# Fitting a nanobody to an acidic protein surface

How does a binder settle onto a surface where carboxylates lie among aromatic and aliphatic side chains? Burying the nonpolar groups is favourable, but stripping water from their charged neighbours has a cost. That is the problem posed by this site, made largely of β-strands, on a DUF4367 domain-containing protein from Methanobrevibacter smithii.

Target sequence: MINGYEQDYESIINEDSTNLYGDPIHSYTVSFNGEDGSVTISIMTRYSEPFTQEDALDAGSNNQYMTSTVENIGGKTGKLVEDRSLGHSEYSFWYVEDGVEIVIDSDSVDKIEYVISNAN

Starting nanobody: QVQLQESGGGLVQAGGSLRLSCTVSGRTRSTSYVGWFRQAAGKGREFVAAMNWYNDDTYHTDSVKGRFTISKDSAKNTMYLQMNSLKPEDTAVYYCAHILRISPSSGDLPISNWGQGTQVTVSS

Folding the sequences together gives this model.
């Protein structure tokens, strides 16, 4: 539950799959809608071995469309990826907590910080 | 939410070819990575291939590299998976997926929506 946001129950993805390298992953993805837009949270568990902080910090690319930097947001150290492919900035913040990889997608870093600070 | 509709599945003999289509609709705030997963009987969904809709970067799992090609037709809002040199082990339900982000380093790709799937059966 995130104050100021409503969970979009039709957005929920809760399924097993493999990632690019064939690792078996459980993914839970949900969007929350607020007055100023939405935030999407993805929670990924790797069955073969826990995710490490290094997995999250290696996220993203640096090219003409994307900039990625290590940041501390809401007390979590992770990789902030800015994607400009659509002509405006979209952000994802990747971090690991207790072996679980968490990605928060939003059009602003302030919303990502708010979600980290206020999600229960 | 992005909506996804697959078509083009069927029965084909080993060594044959098939082209799958995925029509993409709906509005999204983020980039459009669209990809293919497959699910063989009794197994989980396996990543097959994906592409970035805007910059044309492509990704393939090793087992299909060189045999499967992902492409798009932007005018038709359609992604294709061209499958050549098909093997019985390619038999599966193939799902189109909208992918929020791809990390080339970790390999992770959070998924926001799935299509309903199309059956591909490769007979020996």
């Amino acid at each position: 539950m995130i104050n100021g946001y409503e969970q979009d129950y039709e957005s929920i993805i809760n399924e097993d799959s493999t990632n690019l390298y064939g690792d078996p992953i459980h993914s839970y993805t949900v969007s929350f809608n607020g007055e100023d837009g939405s935030v999407t949270i993805s929670i990924m568990t790797r069955y073969s071995e826990p995710f490490t902080q290094e997995d999250a910090l290696d996220a993203g690319s640096n090219n003409q469309y994307m900039t990625s930097t290590v940041e501390n947001i809401g007390g979590k150290t992770g990789k902030l990826v800015e994607d400009r492919s659509l002509g405006h900035s979209e952000y994802s913040f990747w971090y690991v907590e207790d072996g679980v990889e968490i990605v928060i997608d939003s059009d602003s870093v302030d919303k990502i910080e708010y979600v980290i600070s206020n999600a229960n | 939410q992005v909506q996804l509709q697959e078509s083009g599945g069927g029965l084909v003999q080993a060594g044959g070819s098939l082209r799958l289509s995925c029509t993409v609709s709906g509005r999204t705030r983020s980039t459009s990575y669209v990809g293919w997963f497959r699910q063989a009987a009794g197994k989980g969904r396996e990543f097959v291939a994906a592409m970035n809709w805007y910059n044309d970067d492509t990704y393939h799992t090793d087992s299909v590299k060189g045999r499967f090609t992902i492409s798009k037709d932007s005018a038709k809002n359609t992604m294709y998976l061209q499958m050549n040199s098909l093997k019985p082990e390619d038999t599966a339900v193939y799902y189109c997926a909208h992918i929020l982000r791809i990390s080339p380093s970790s390999g992770d790709l959070p998924i926001s929506n799935w299509g309903q799937g199309t059956q591909v059966t490769v007979s020996s």

Every structure and every effect on binding here is a computed judgement of a modelled interface, with nothing measured. Numbering runs sequentially along each chain, without an antibody scheme, and residues belong to the binder unless assigned to the target.

## P104->E + S105->K + D108->S

Q: How would you describe the impact of these CDR3 swaps on binding?

A: Strongly positive, by prediction, and the variant becomes the running best. D108 holds its negative charge close to the target's E101, whereas S108 hydrogen-bonds to that carboxylate. K105 gives up serine's hydrogen bond to the backbone of target D58 but rests a positive side chain against that acid. E104 keeps proline's backbone hydrogen bond to target Y21. Relief of charge repulsion is a plausible explanation, though no swap is tested alone.

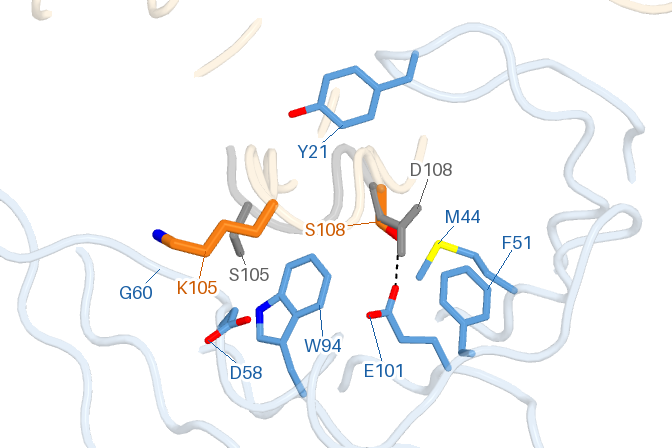
D108->S and S105->K near target M44, D58, W94 and E101, with old side chains gray, new ones orange and target residues blue. The close-ups each come from a single predicted structure, whose polar contacts are dashed; only those that persist from model to model count as bonds in the text.

## N55->Q + L109->S + N113->V

Q: In your view, is this variant a gain or a loss for binding?

A: Seemingly neither; the prediction is a wash, and the running best stands. In CDR2, Q55 reaches target Y65 and hydrogen-bonds to target S85, where asparagine has no lasting contact. In CDR3, S109 surrenders most of leucine's contact with target N19 and L20, and V113 loses a faint touch on target I13. Gains and losses may cancel.

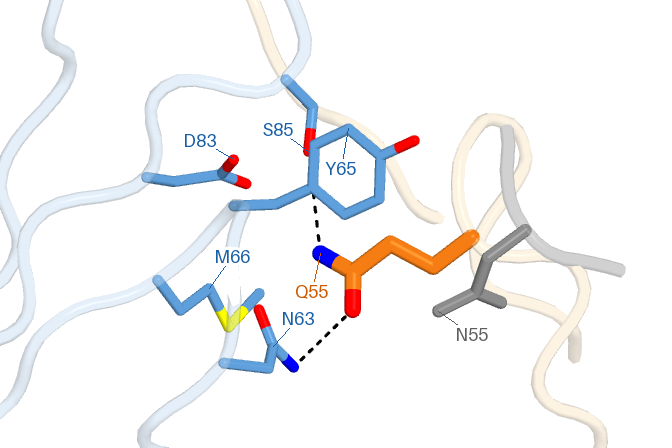
N55->Q beside target Y65, M66, D83 and S85.

## R101->G

Q: What do you predict R101->G does to complex formation?

A: Complex formation is predicted to be favoured, and the swap is carried forward. This CDR3 arginine lies against target W94 and forms a salt bridge with target D83; glycine only grazes the tryptophan. Meanwhile CDR1 gains hydrogen bonds, from R29 to target S38, S30 to target D83 and S32 to target S85. Removing the bulky side chain may let that neighbouring loop settle, repaying the lost salt bridge.

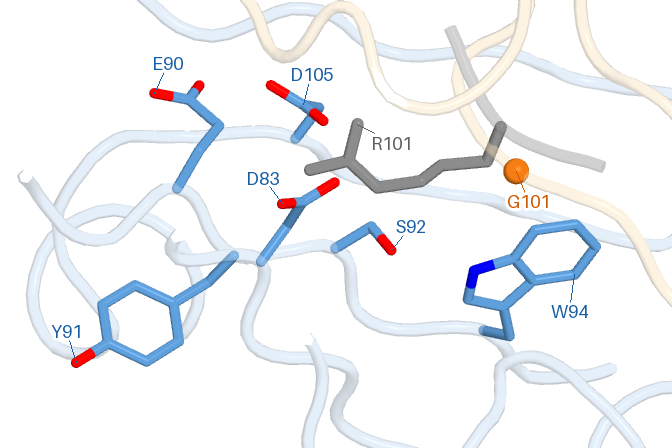
R101->G with target D83, S92, W94 and D105.

## S112->D

Q: Frankly, is S112->D good or bad news for binding?

A: Neutral news, as modelled, so serine stays. This CDR3 position only skims target I13 and T29, and aspartate does likewise while also brushing target S11. It probably sits too far toward the rim for the added charge to matter much.

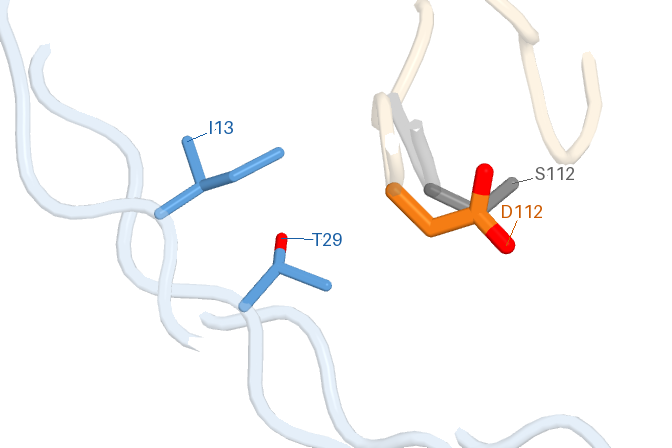
S112->D near target I13 and T29.

## S30->T + Y59->M

Q: What impact would you expect this pair to have on binding?

A: Negative, according to the prediction, and neither swap is kept. In CDR1, S30 hydrogen-bonds to target D83, while T30 loses that bond and has only glancing contact with target E90 and D105. The salt bridge from R29 to target E90 also disappears. In CDR2, M59 meets target L20 as tyrosine does. The contacts suggest that threonine's extra methyl disturbs CDR1, but methionine may share the blame.

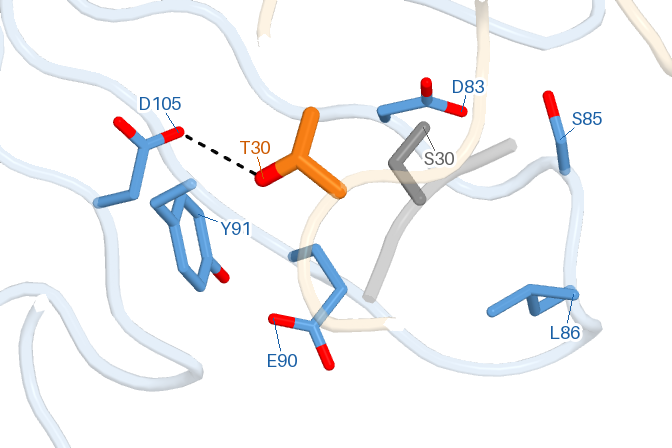
S30->T among target D83, S85, E90 and D105.

## E104->I

Q: Would you call E104->I a gain or a loss?

A: Neither, in computed binding, and glutamate remains. Both residues make a backbone hydrogen bond to target Y21, and isoleucine adds one to target D58, while CDR1 trades some contacts for others. This CDR3 position seems to work through its main chain, which would explain why such different side chains serve.

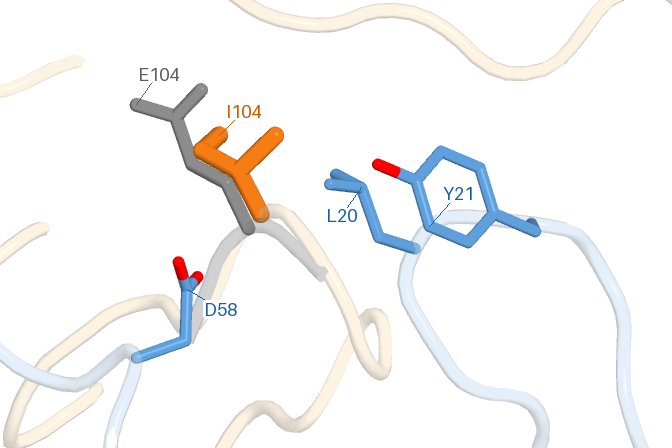
E104->I alongside target L20, Y21 and D58.

## S32->H

Q: Can you predict how S32->H affects complex formation?

A: It is predicted to leave complex formation about the same, so the running best is unchanged. Serine in CDR1 hydrogen-bonds to target D83 and S85. Histidine keeps the aspartate bond, drops the other and leans on target M66, apparently an even exchange of a polar contact for more packing.

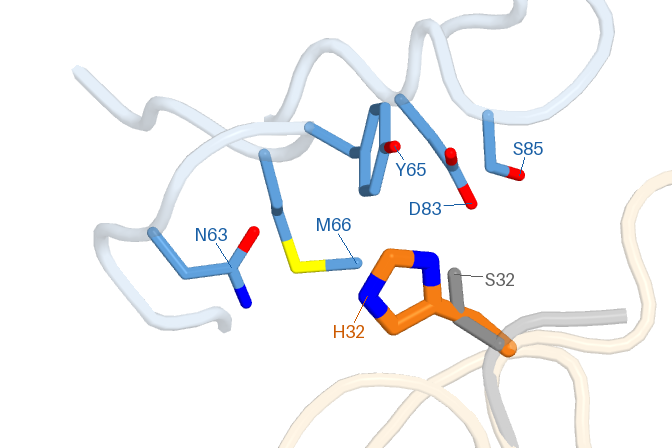
S32->H next to target M66, D83 and S85.

## Y54->T + G107->Y

Q: What sort of news is this pair for binding?

A: Very bad news: predicted binding falls sharply, and the variant is dropped. In CDR2, T54 loses tyrosine's contact with target Y65 and scarcely reaches target S85. In CDR3, G107 shares a main-chain hydrogen bond with target L20; Y107 loses it and lies against target L20 and Y21. CDR1 hydrogen bonds from R29 and S32 also go. Either swap could be responsible on this evidence.

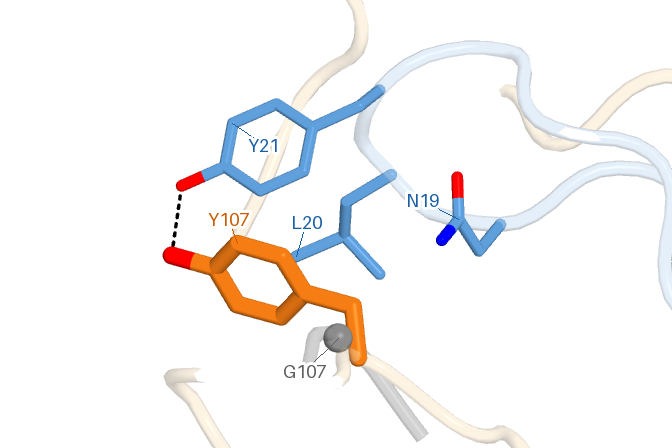
G107->Y by target N19, L20 and Y21.

## G107->L

Q: How would you judge the impact of G107->L on its own?

A: Strongly negative for modelled binding, so glycine stays. Leucine touches target Y21, but the main-chain bond to target L20 vanishes again, as do the same CDR1 hydrogen bonds. Glycine probably permits a close approach or backbone shape that bulky residues cannot match. This suggests that losing glycine could also account for the previous result, leaving the cost of Y54->T unknown.

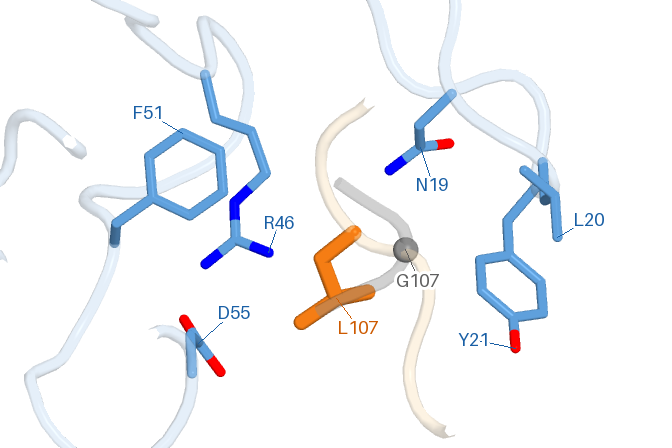
G107->L with target L20, Y21, R46 and F51.

## T28->L + S103->N

Q: Does this variant strike you as a gain or a loss for binding?

A: A predicted gain, and it becomes the running best. In CDR3, N103 preserves serine's hydrogen bond to the backbone of target D55 and its contacts with target A59 and W94, then adds a hydrogen bond to target E101. The longer amide plausibly helps satisfy that carboxylate.

In CDR1, position 28 shifts from grazing target E90 to grazing target L86. R27 and R29 also engage that target leucine, while R29 loses its salt bridge to target E90. Both loops change, so neither swap earns sole credit.

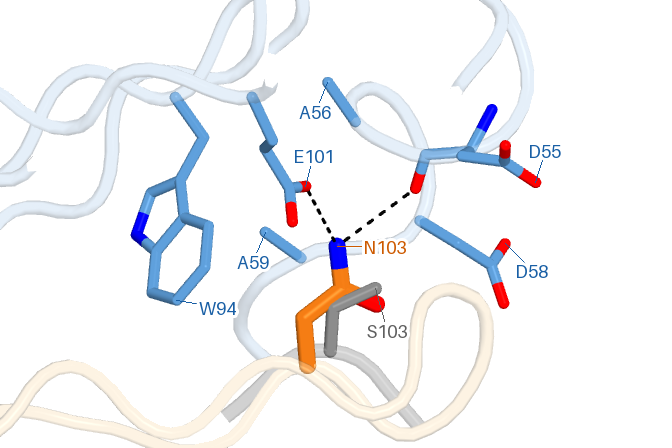
S103->N amid target D55, A59, W94 and E101.

## S108->Y

Q: What is your forecast for complex formation with S108->Y?

A: Complex formation is predicted to be heavily disfavoured, and serine is retained. S108 in CDR3 touches target M44 and hydrogen-bonds to target E101. Tyrosine contacts a wider patch, including target W94 and V103, and bonds to the backbone of target S42 and I43. Yet the carboxylate bond is lost, L109 leaves target N19, and P110 leaves target M44. The ring may wedge the loop out of place, so a residue can gain contacts while the interface suffers.

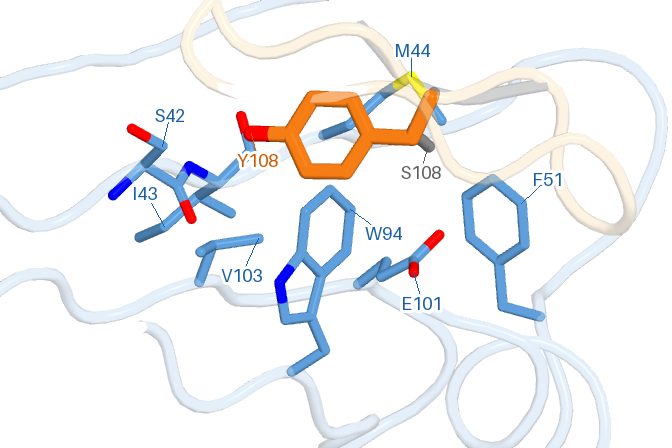
S108->Y against target S42, I43, M44, W94 and E101.

## R29->N

Q: Plainly put, is R29->N good news or bad?

A: It is neutral news for predicted binding, and the swap is not adopted. This CDR1 arginine forms a salt bridge with target D105 and a hydrogen bond with target S92. Asparagine bonds to target E90 instead, while keeping contact with target D83 and L86. The salt bridge appears replaceable.

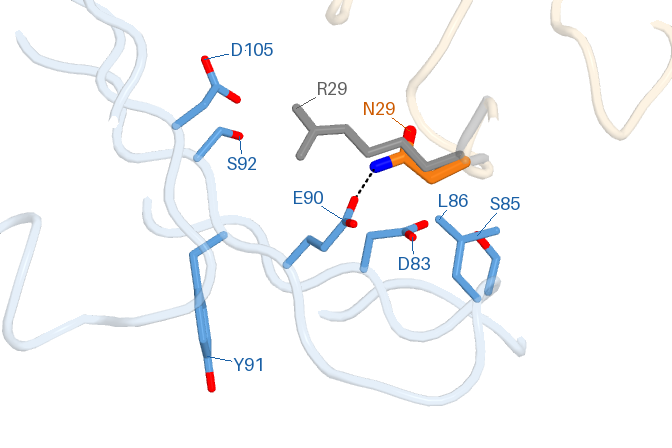
R29->N near target D83, L86, E90, S92 and D105.

## R29->K

Q: And how would you describe the impact of R29->K?

A: Negligible, the prediction says, so arginine stays. Lysine retains the salt bridge to target D105 and the contact with target L86, but exchanges target D83 and S92 for target E90. Arginine, asparagine and lysine fare alike here, perhaps because this patch offers alternative polar partners.

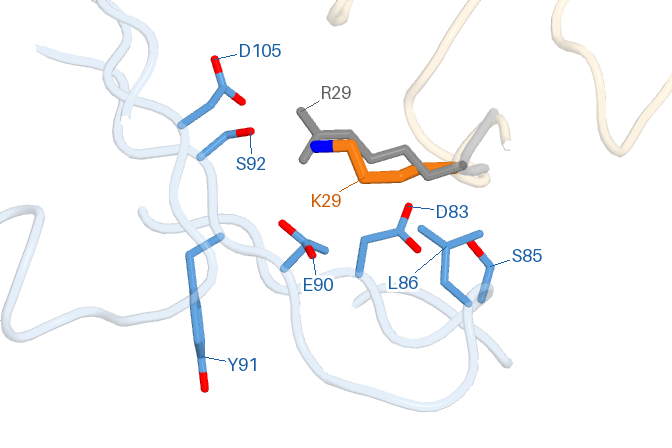
R29->K near target L86, E90, S92 and D105.

## Y59->V + I102->E + K105->E

Q: Do these swaps add up to a gain or a loss for binding?

A: A loss, as computed, and all are discarded. V59 in CDR2 and E102 in CDR3 both maintain contact with target L20, but valine offers less surface than tyrosine, and glutamate sets a charge against a nonpolar side chain. E105 still lies against target D55 and D58, now with a like charge where lysine brings an opposite one. Repulsion and the cost of burying charge are reasonable suspects, though their shares cannot be separated.

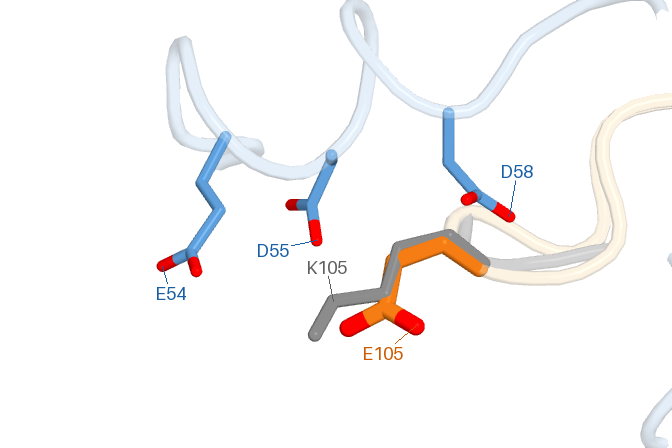
K105->E beside target E54, D55 and D58.

## S30->D + I102->Q

Q: Which way do you predict this pair moves complex formation?

A: Complex formation is predicted to be disfavoured, and the running best holds. In CDR1, D30 keeps backbone hydrogen bonds to target D83 and S85, but loses serine's side-chain bond to that aspartate and its contact with target Y65. A charged carboxylate cannot donate a hydrogen bond as a hydroxyl does. In CDR3, Q102 merely brushes target L20, against which isoleucine packs. Either change may contribute.

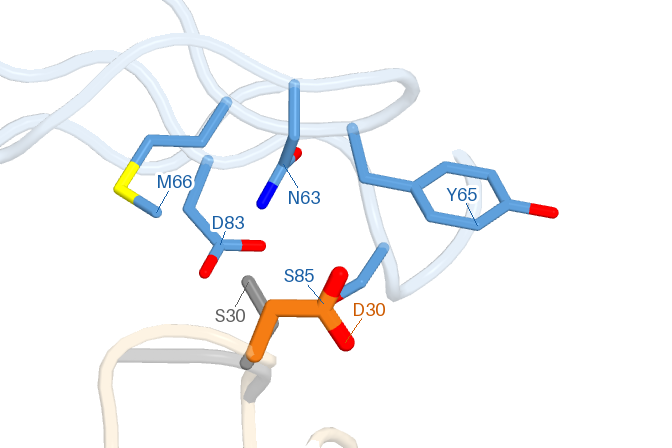
S30->D with target Y65, D83 and S85.

## What this target asks of a binder

The best design overall carries T28->L + R101->G + S103->N + P104->E + S105->K + D108->S. It is predicted to bind far better than the starting nanobody, and its interface is modelled with confidence.

Final sequence: QVQLQESGGGLVQAGGSLRLSCTVSGRLRSTSYVGWFRQAAGKGREFVAAMNWYNDDTYHTDSVKGRFTISKDSAKNTMYLQMNSLKPEDTAVYYCAHILGINEKSGSLPISNWGQGTQVTVSS

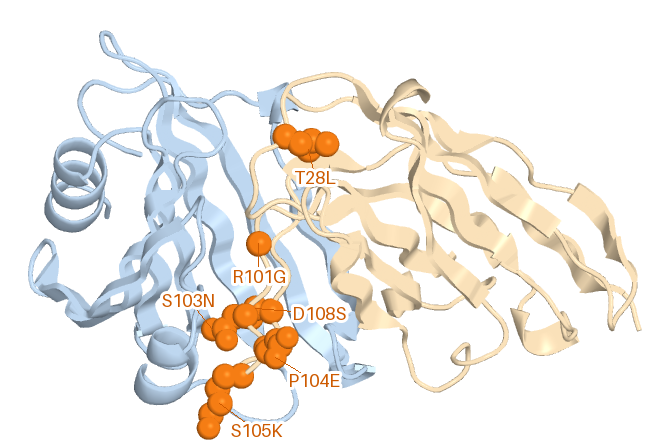
The whole final complex, with the target pale blue, the binder pale orange and side chains that differ from the start as orange spheres.

The predictions favour a CDR3 that fits closely against the target. Glycine at 107 pairs with the backbone of target L20, while framework R45 and F47 make backbone bonds to target T18. Small neutral donors, N103, S106 and S108, surround target E101, and P110 covers target M44 and W94. Glycine is preferred to arginine at binder position 101.

Around that core, the favoured design meets target L20 with the hydrophobic surfaces of F47, Y59, I102 and L109, sets K105 by target D55 and D58, and offers the S30 hydroxyl to target D83. These preferences rest on contacts and combined swaps, so they are less certain. Binder positions 29, 32, 104 and 112 tolerate the alternatives tried.

Above all, the predictions argue against bulk at 107 or 108. More tentatively, they discourage acids facing the target's carboxylates and polar replacements for I102. They favour side chains that suit their immediate neighbours and leave room for the loops to sit close.